Researcher: A valine on one of the target's helices, ringed by hydrophobic binder side chains, marks the middle of this site. The target is a zinc finger DksA/TraR C4-type domain-containing protein from Micrococcales, and the binder is a nanobody, numbered sequentially rather than by an antibody scheme.

Target: MRTRLVADLQSARDLEEKIRLEIAAGIESRRGSSNDEVDDPEGSNTAFEGAQSRAMLDQTSRHAQEISIALVRLDEGTYGTCSSCGGGIATGRLEARPSTEHCISCAA

Starting nanobody: EVQLVESGGGLVQPGRSLTLSCAASGFTFRTAFMGWYRQAPGKQRELVALILNIQIYYADSVKGRFTISRDNAKNSIYLQMNSLRPEDTALYYCAKIDIIETNGRFELKYYWGQGTQVTVSS

Folding the sequences together gives this model.
Amino acid sequence: MRTRLVADLQSARDLEEKIRLEIAAGIESRRGSSNDEVDDPEGSNTAFEGAQSRAMLDQTSRHAQEISIALVRLDEGTYGTCSSCGGGIATGRLEARPSTEHCISCAA
Amino acid sequence: EVQLVESGGGLVQPGRSLTLSCAASGFTFRTAFMGWYRQAPGKQRELVALILNIQIYYADSVKGRFTISRDNAKNSIYLQMNSLRPEDTALYYCAKIDIIETNGRFELKYYWGQGTQVTVSS
């Protein structure tokens, strides 16, 4: 599990950086053309891409935070224990989502 | 350069409350991964609570009684300890936790304060 958590953290950090660079590039492009017209309501390519990128950044950042907490819990010996009820988290759930803190019952 | 200064410890009776504070400096606080640990005499240091952004974790032994919080304006984290028990007697440490990549491996690096003593006794 540690090797998977480490790989997942690296991937999440790389994706965060990529998304951050895309947001910065999109802002620069909009300033350069400044005439982002209204025939693309709510969904102009540039404006839609900006909103989508910010949402992806938020989700990726939350995932990286989950992995970071899971790594500390591994170090402390509490990994795989539901933080809500104290029961064991099913092996299949951990294999699918190594950073989860909750068993299926508590996550519902 | 990382500095963590704990305060607010003391001697209290069982069932009472205390609030610990940790003033931090020497790093970017808003995004820091921080927590509280404790060490009773003759025992290993153990995790009490973690905070990273808005995500919080509590050890089972303190869940429901302790609350960790962060004040970015004051560069401080806090531990509100309610319903204290003799088993909570320990030296409480503030921690900053870095996840550092070295040669393709991630390592946890911990920075510790000097600790503040909490004694729960009749």
């Amino acid at each position: 599990m540690r090797t998977r958590l480490v790989a997942d953290l690296q991937s999440a950090r790389d994706l965060e950086e990529k998304i951050r660079l895309e947001i910065a590039a999109g802002i620069e492009s909009r300033r350069g053309s400044s005439n982002d017209e209204v025939d693309d309501p709510e969904g102009s390519n540039t404006a839609f891409e900006g909103a989508q990128s910010r949402a992806m950044l938020d989700q990726t950042s939350r995932h990286a935070q989950e992995i970071s907490i899971a790594l500390v819990r591994l170090d402390e010996g509490t990994y795989g224990t539901c933080s809500s009820c104290g029961g064991g988290i099913a092996t299949g759930r951990l294999e699918a989502r190594p950073s989860t803190e909750h068993c299926i019952s508590c996550a519902a | 350069e990382v500095q963590l200064v704990e305060s607010g410890g003391g001697l209290v009776q069982p069932g009472r409350s205390l609030t610990l504070s940790c003033a931090a400096s020497g790093f970017t606080f808003r995004t820091a991964f921080m927590g509280w640990y404790r060490q009773a005499p003759g025992k290993q240091r153990e995790l009490v609570a973690l905070i990273l952004n808005i995500q919080i974790y509590y050890a089972d032994s303190v869940k429901g009684r302790f609350t960790i919080s962060r004040d970015n304006a004051k560069n401080s984290i806090y531990l509100q300890m309610n319903s204290l028990r003799p088993e909570d007697t320990a030296l409480y440490y503030c921690a900053k936790i870095d996840i550092i990549e070295t040669n393709g491996r991630f390592e946890l690096k911990y920075y510790w304060g000097q600790g503040t003593q909490v004694t729960v006794s009749s």

Modeller: Every structure and binding outcome here is a prediction, with no experiment behind it. Each step is compared with the current lead, initially the starting nanobody.

Researcher: What's the binding outcome of L108F?

Modeller: A large predicted reduction. Leu108 in CDR3 rests against the target's Val72 and Asp75, and with phenylalanine no reliable pose emerges. The ring is probably too bulky for that space.

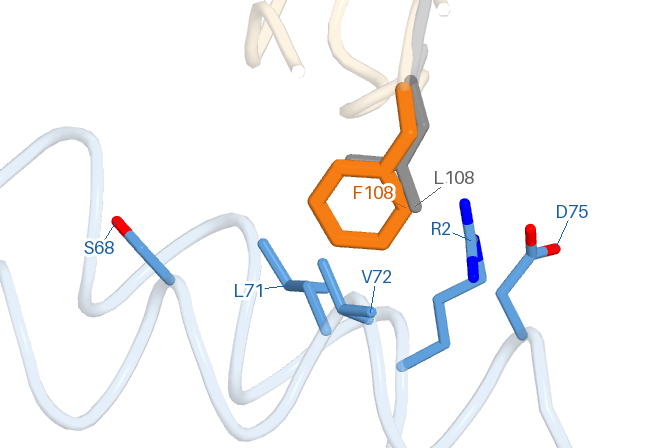
L108F laid onto the earlier pose, with the old side chain gray, the new one orange, and target residues including Val72 and Asp75 blue. Each close-up shows one of several predicted models, with close polar atoms joined by dashes; only those that persist from model to model count as bonds in the text.

Researcher: Is L50I+F106L a better binder than the current lead?

Modeller: No, they're predicted to be on par. In CDR2, Ile50 keeps the target's Val72 and adds Ile69. In CDR3, Leu106 covers the target's Val6, Leu9 and Gln10 as phenylalanine does, suggesting the ring is dispensable. Binder Gln55 gains a hydrogen bond to target Gln65, while binder Leu108 loses Asp75.

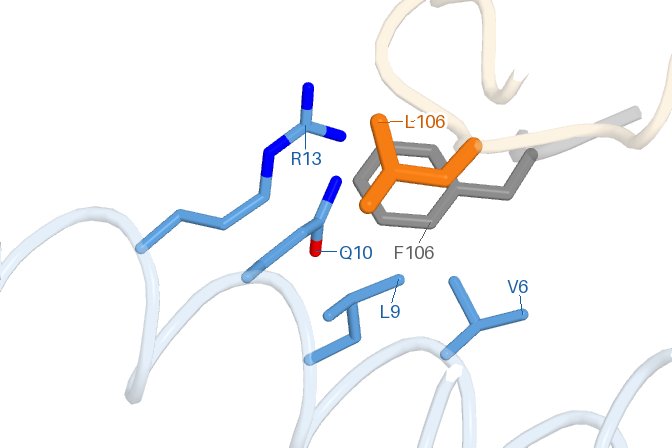
F106L beside target Val6, Leu9, Gln10 and Arg13.

Researcher: Should I99M be considered a downgrade?

Modeller: No, it's modelled as a lateral move. This CDR3 residue stays on the target's Leu9 and trades Ser68 for Leu71, so either hydrophobic side chain seems to serve.

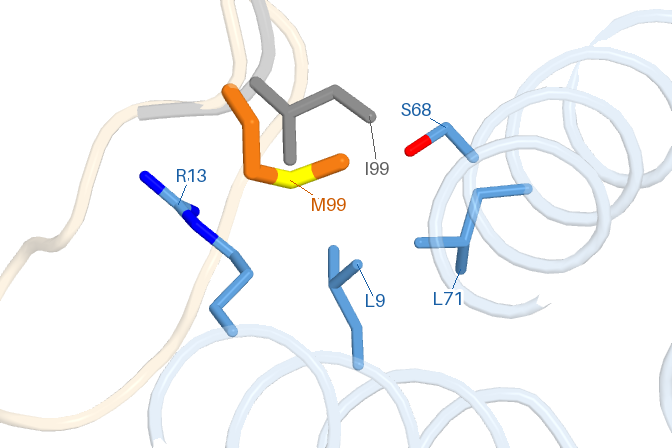
I99M among target Leu9, Arg13, Ser68 and Leu71.

Researcher: Is binding better after E101N+F106S?

Modeller: Not better; it's predicted to be unchanged. The binder's Glu101 in CDR3 only grazes target Gln10, whereas asparagine hydrogen-bonds to it. Ser106 keeps the target's Val6, gives up Leu9 and Gln10, and gains a backbone hydrogen bond to Arg2. Gains and losses may cancel.

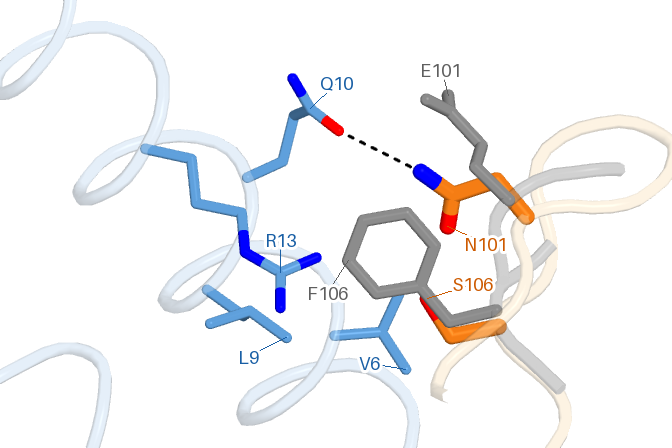
E101N+F106S with target Val6, Leu9, Gln10 and Arg13.

Researcher: Is Q55Y predicted to improve on the current lead?

Modeller: No, it's a step backward. Gln55 in CDR2 lies against the target's Gln65, and the tyrosine variant cannot be placed with confidence. A rigid ring may suit this polar edge less well than a flexible amide.

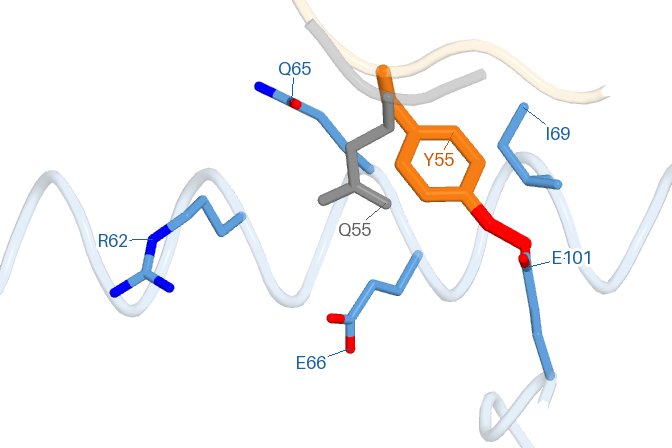
Q55Y near target Arg62, Gln65 and Glu66.

Researcher: What does Y57L+E101Y do to binding?

Modeller: It reduces it in the prediction. Tyr57 in CDR2 leans on the target's Ile69 and Arg73 and hydrogen-bonds to Thr78, while binder Glu101 hardly reaches Gln10. Leucine cannot make that hydrogen bond, but with paired mutations and no dependable pose, the cause stays open.

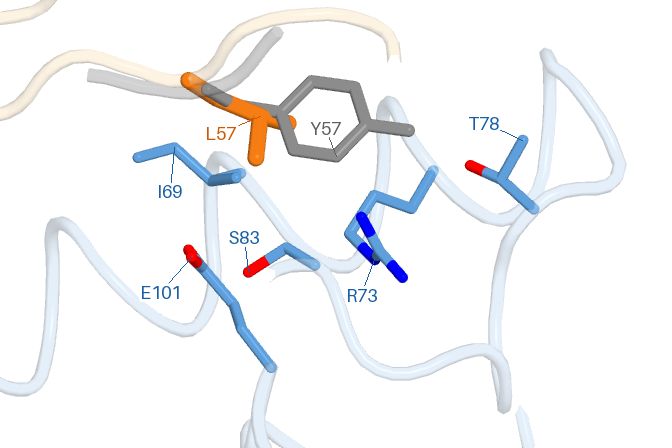
Y57L near target Ile69, Arg73 and Thr78.

Researcher: Does F33L make a better binder?

Modeller: No, the two are computed to be level. Phe33 in CDR1 spans the target's Ser68, Ile69 and Val72, while leucine reaches only Ser68. Binder Gln55 picks up Ile69, perhaps compensating, though framework Leu47 loses its backbone hydrogen bond to target Glu76.

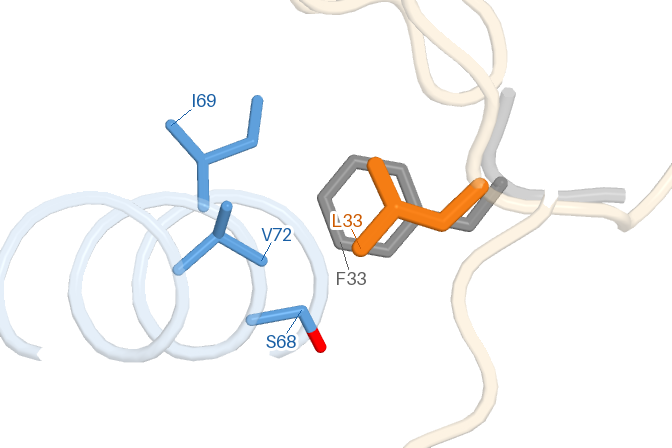
F33L beside target Ser68, Ile69 and Val72.

Researcher: Would L52I count as a downgrade?

Modeller: No, a predicted upgrade, and it becomes the current lead. Leu52 in CDR2 touches the target's Gln65; isoleucine also reaches Ile69, and binder Gln55 gains a hydrogen bond to Gln65. Branching nearer the backbone plausibly fits this helix surface better.

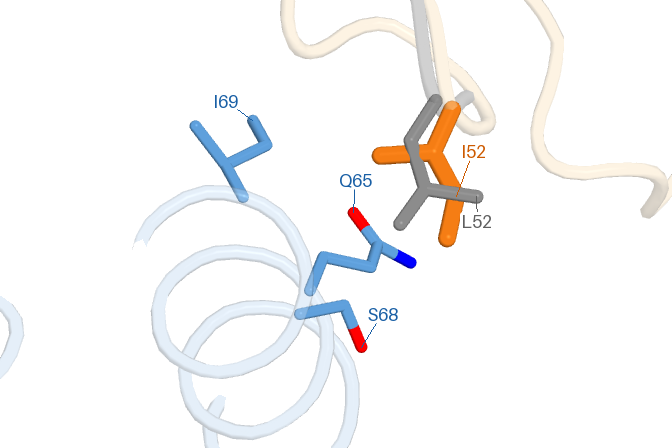
L52I with target Gln65, Ser68 and Ile69.

Researcher: Is binding better after F33K+Y110D, or not?

Modeller: It's predicted to be far worse, with no trustworthy pose. Lysine puts a charge where Phe33 covers the target's Ile69 and Val72. In CDR3, Tyr110 hydrogen-bonds to target Asp75, which an aspartate would likely repel. Either mutation could be responsible.

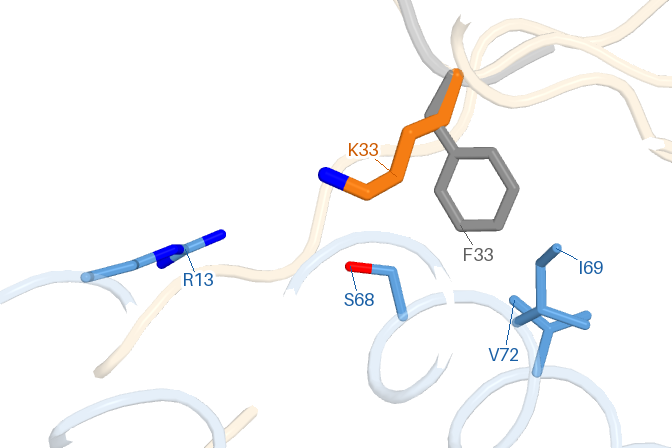
F33K laid onto the earlier pose, near target Ser68, Ile69 and Val72.

Researcher: Is F33Y expected to be an improvement?

Modeller: No, a large step backward. Phenylalanine's fit over the target's Ser68, Ile69 and Val72 gives way to an uncertain pose. Tyrosine adds only a hydroxyl, so this spot probably lacks either room or a hydrogen-bond partner for it.

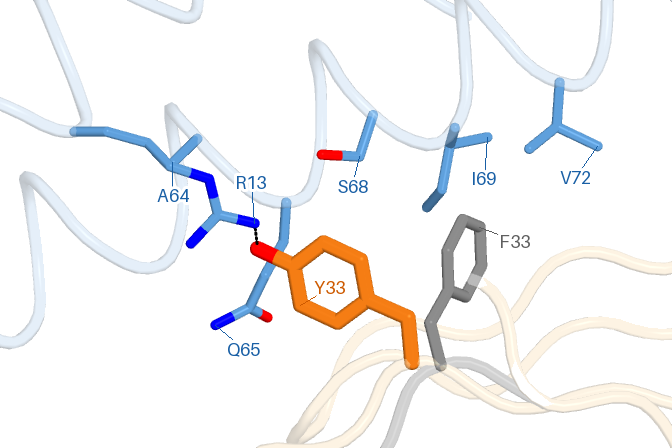
F33Y among target residues including Ser68, Ile69 and Val72.

Researcher: What's the outcome of I52V?

Modeller: A reduction in predicted binding. Valine still meets the target's Gln65 and Ile69, but binder Gln55 loses its hydrogen bonds to Gln65 and the Arg62 backbone. The shorter side chain may let CDR2 settle differently, so branching alone seems insufficient.

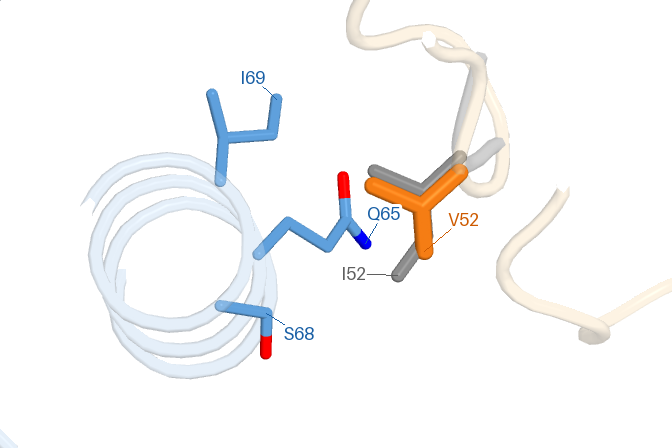
I52V with target Gln65, Ser68 and Ile69.

Researcher: Is the Y57H version a better binder?

Modeller: No, they're predicted to be on par. In the current lead, Tyr57 contacts the target's Ile69 and hydrogen-bonds to Arg73 and Thr78. Histidine instead meets target Leu21 and Ala25 in a different pose, so this says little about its fit at the original site.

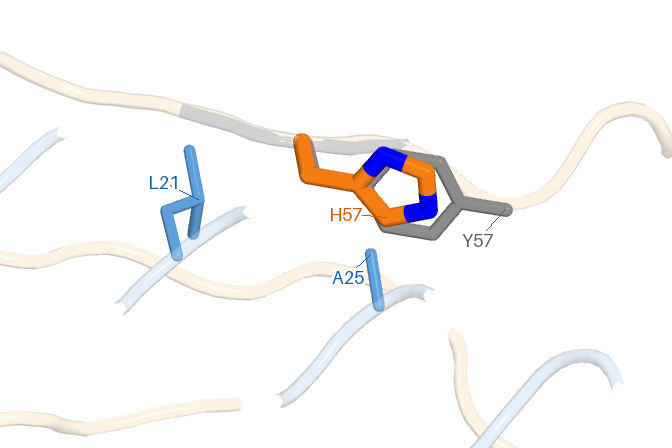
Y57H near target Leu21 and Ala25, with the old binder laid onto the new pose.

Researcher: Should E101I be considered a downgrade?

Modeller: No, a modelled upgrade, and it joins L52I in the current lead. Where glutamate only brushes Gln10, isoleucine lies across the target's Val6, Leu9 and Gln10. Binder Phe106 shifts onto target Arg2 and Leu71. The hydrogen bonds from binder Leu47 and Gln55 disappear, so covering this hydrophobic patch appears to outweigh them.

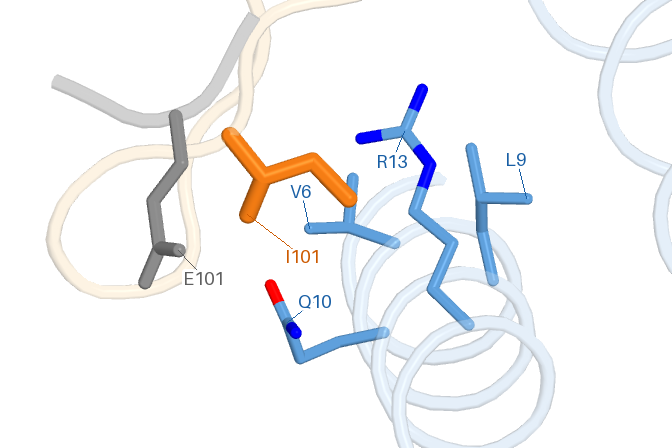
E101I beside target Val6, Leu9, Gln10 and Arg13.

Researcher: Is binding better after F33Q+I101Q?

Modeller: No, it's computed to be much worse. Gln33 keeps the target's Ser68 but loses Ile69 and Val72, and Gln101 merely skims Gln10. Binder Phe106 returns to Leu9 and Gln10, and binder Tyr37 meets Glu76. Polar amides probably cover both hydrophobic patches poorly, though their shares of the loss can't be separated.

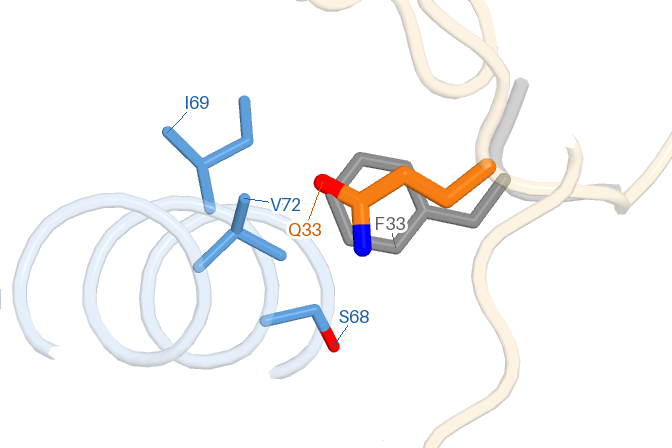
F33Q beside target Ser68, Ile69 and Val72.

Researcher: Is L108I predicted to be an improvement?

Modeller: No, roughly equal. Isoleucine holds the same target residues, Val72 and Asp75, consistent with a space sized for leucine. The hydrogen bonds from binder Leu47 and Gln55 return without a clear benefit, and Leu108 stays.

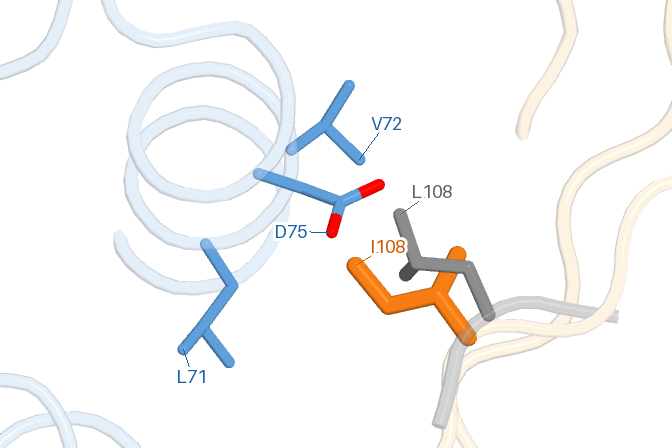
L108I with target Leu71, Val72 and Asp75.

Researcher: What's the outcome of F33L on the current lead?

Modeller: No meaningful shift in predicted binding. Leucine loses the target's Ile69 and makes only glancing contact with Ser68 and Val72. The contacts don't explain why that costs so little, though staying nonpolar may matter.

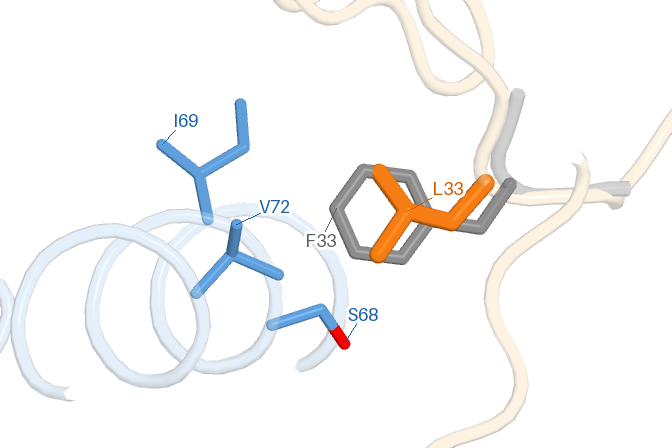
F33L with target Ser68, Ile69 and Val72.

Researcher: Is Y57H+F106A a better binder than the current lead?

Modeller: Yes, it's the better binder by prediction, and both mutations carry forward. His57 stays on the target's Ile69 and Arg73 and swaps the Thr78 hydrogen bond for one to the target's own Glu101. Ala106 keeps target Val6, leaves Leu71 and makes a backbone hydrogen bond to Arg2. Binder Leu47 and Gln55 regain their hydrogen bonds. A small residue may sit more easily beside Ile101, but neither mutation is isolated on this background.

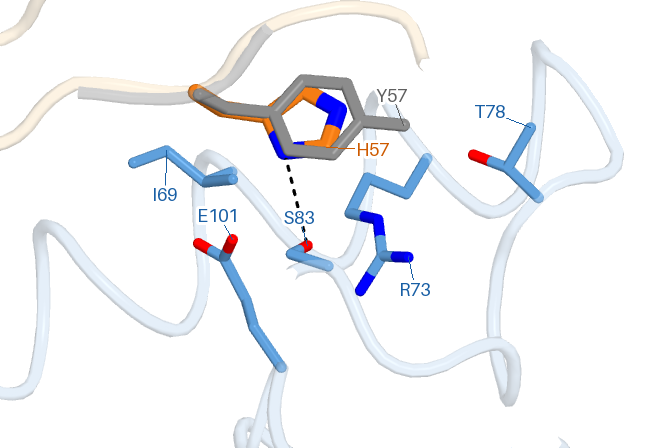
Y57H among target Ile69, Arg73, Thr78, Ser83 and Glu101.

Researcher: Is R105F a downgrade?

Modeller: No, essentially a lateral move in the prediction. Arg105 in CDR3 scarcely reaches the target's Val6, and phenylalanine does no more, so the ring apparently finds little to cover.

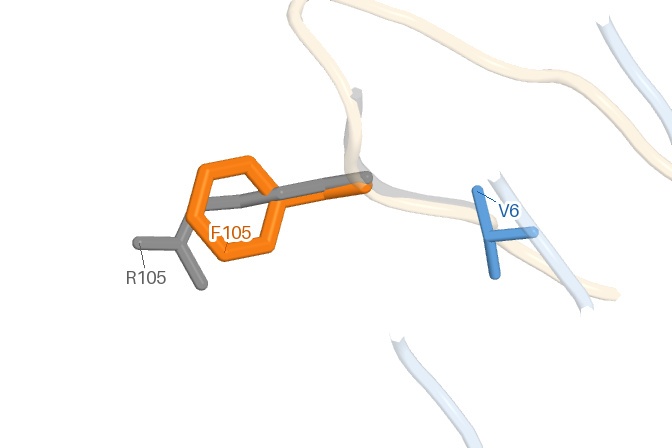
R105F near target Val6.

Researcher: Is binding better after R105N, or not?

Modeller: Not better; it's expected to be unchanged. Asparagine, like arginine, only grazes the target's Val6. Charged, aromatic and polar residues fare alike, suggesting this position faces mostly solvent.

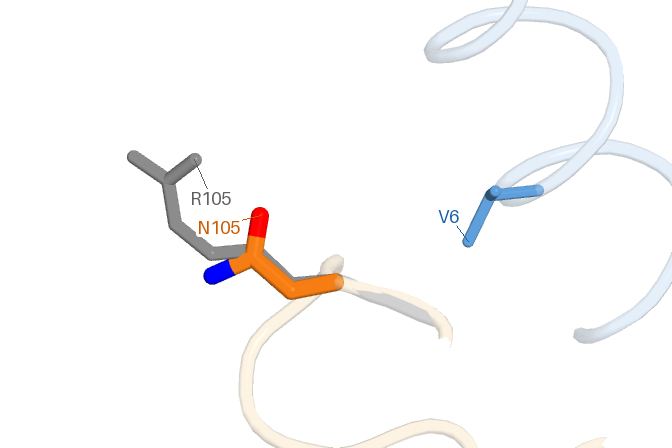
R105N near target Val6.

Researcher: Which design comes out best overall?

Modeller: The one carrying L52I+Y57H+E101I+F106A. It is predicted to be far better than the start, with moderate confidence in its modelled interface.

Its sequence: EVQLVESGGGLVQPGRSLTLSCAASGFTFRTAFMGWYRQAPGKQRELVALIINIQIHYADSVKGRFTISRDNAKNSIYLQMNSLRPEDTALYYCAKIDIIITNGRAELKYYWGQGTQVTVSS

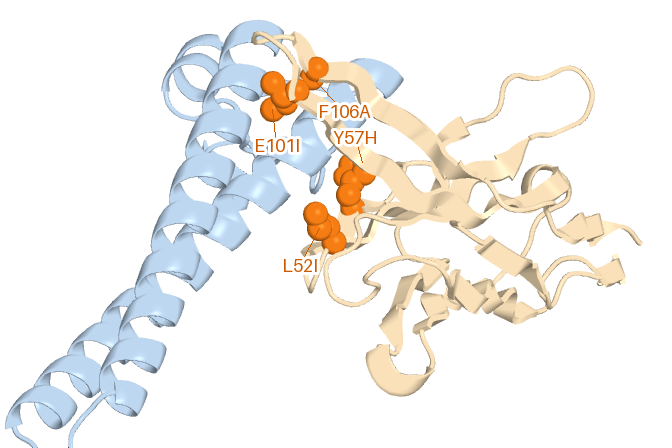
The whole final complex, with the target pale blue, the binder pale orange and side chains that differ from the start as orange spheres.

Researcher: What does this target want from a binder?

Modeller: The predictions favor well-fitted hydrophobic side chains over two helical patches. Around the target's Ile69, Leu71 and Val72, binder positions 33, 50, 52, 97 and 108 carry the packing. They favor phenylalanine or leucine at 33, isoleucine at 52, and leucine or isoleucine at 108. Over the target's Val6 and Leu9, they favor isoleucine at 101 and accept isoleucine or methionine at 99.

At the rim, the favored design makes hydrogen bonds through Gln55, His57 and framework Leu47 and Lys63. His57 is favored together with a small alanine at 106, while 105 seems free to vary. The predictions argue against tyrosine at 33 or 55, phenylalanine at 108 and valine at 52. Lysine or glutamine at 33, glutamine at 101 and aspartate at 110 also look unfavorable, though that evidence comes only from paired mutations.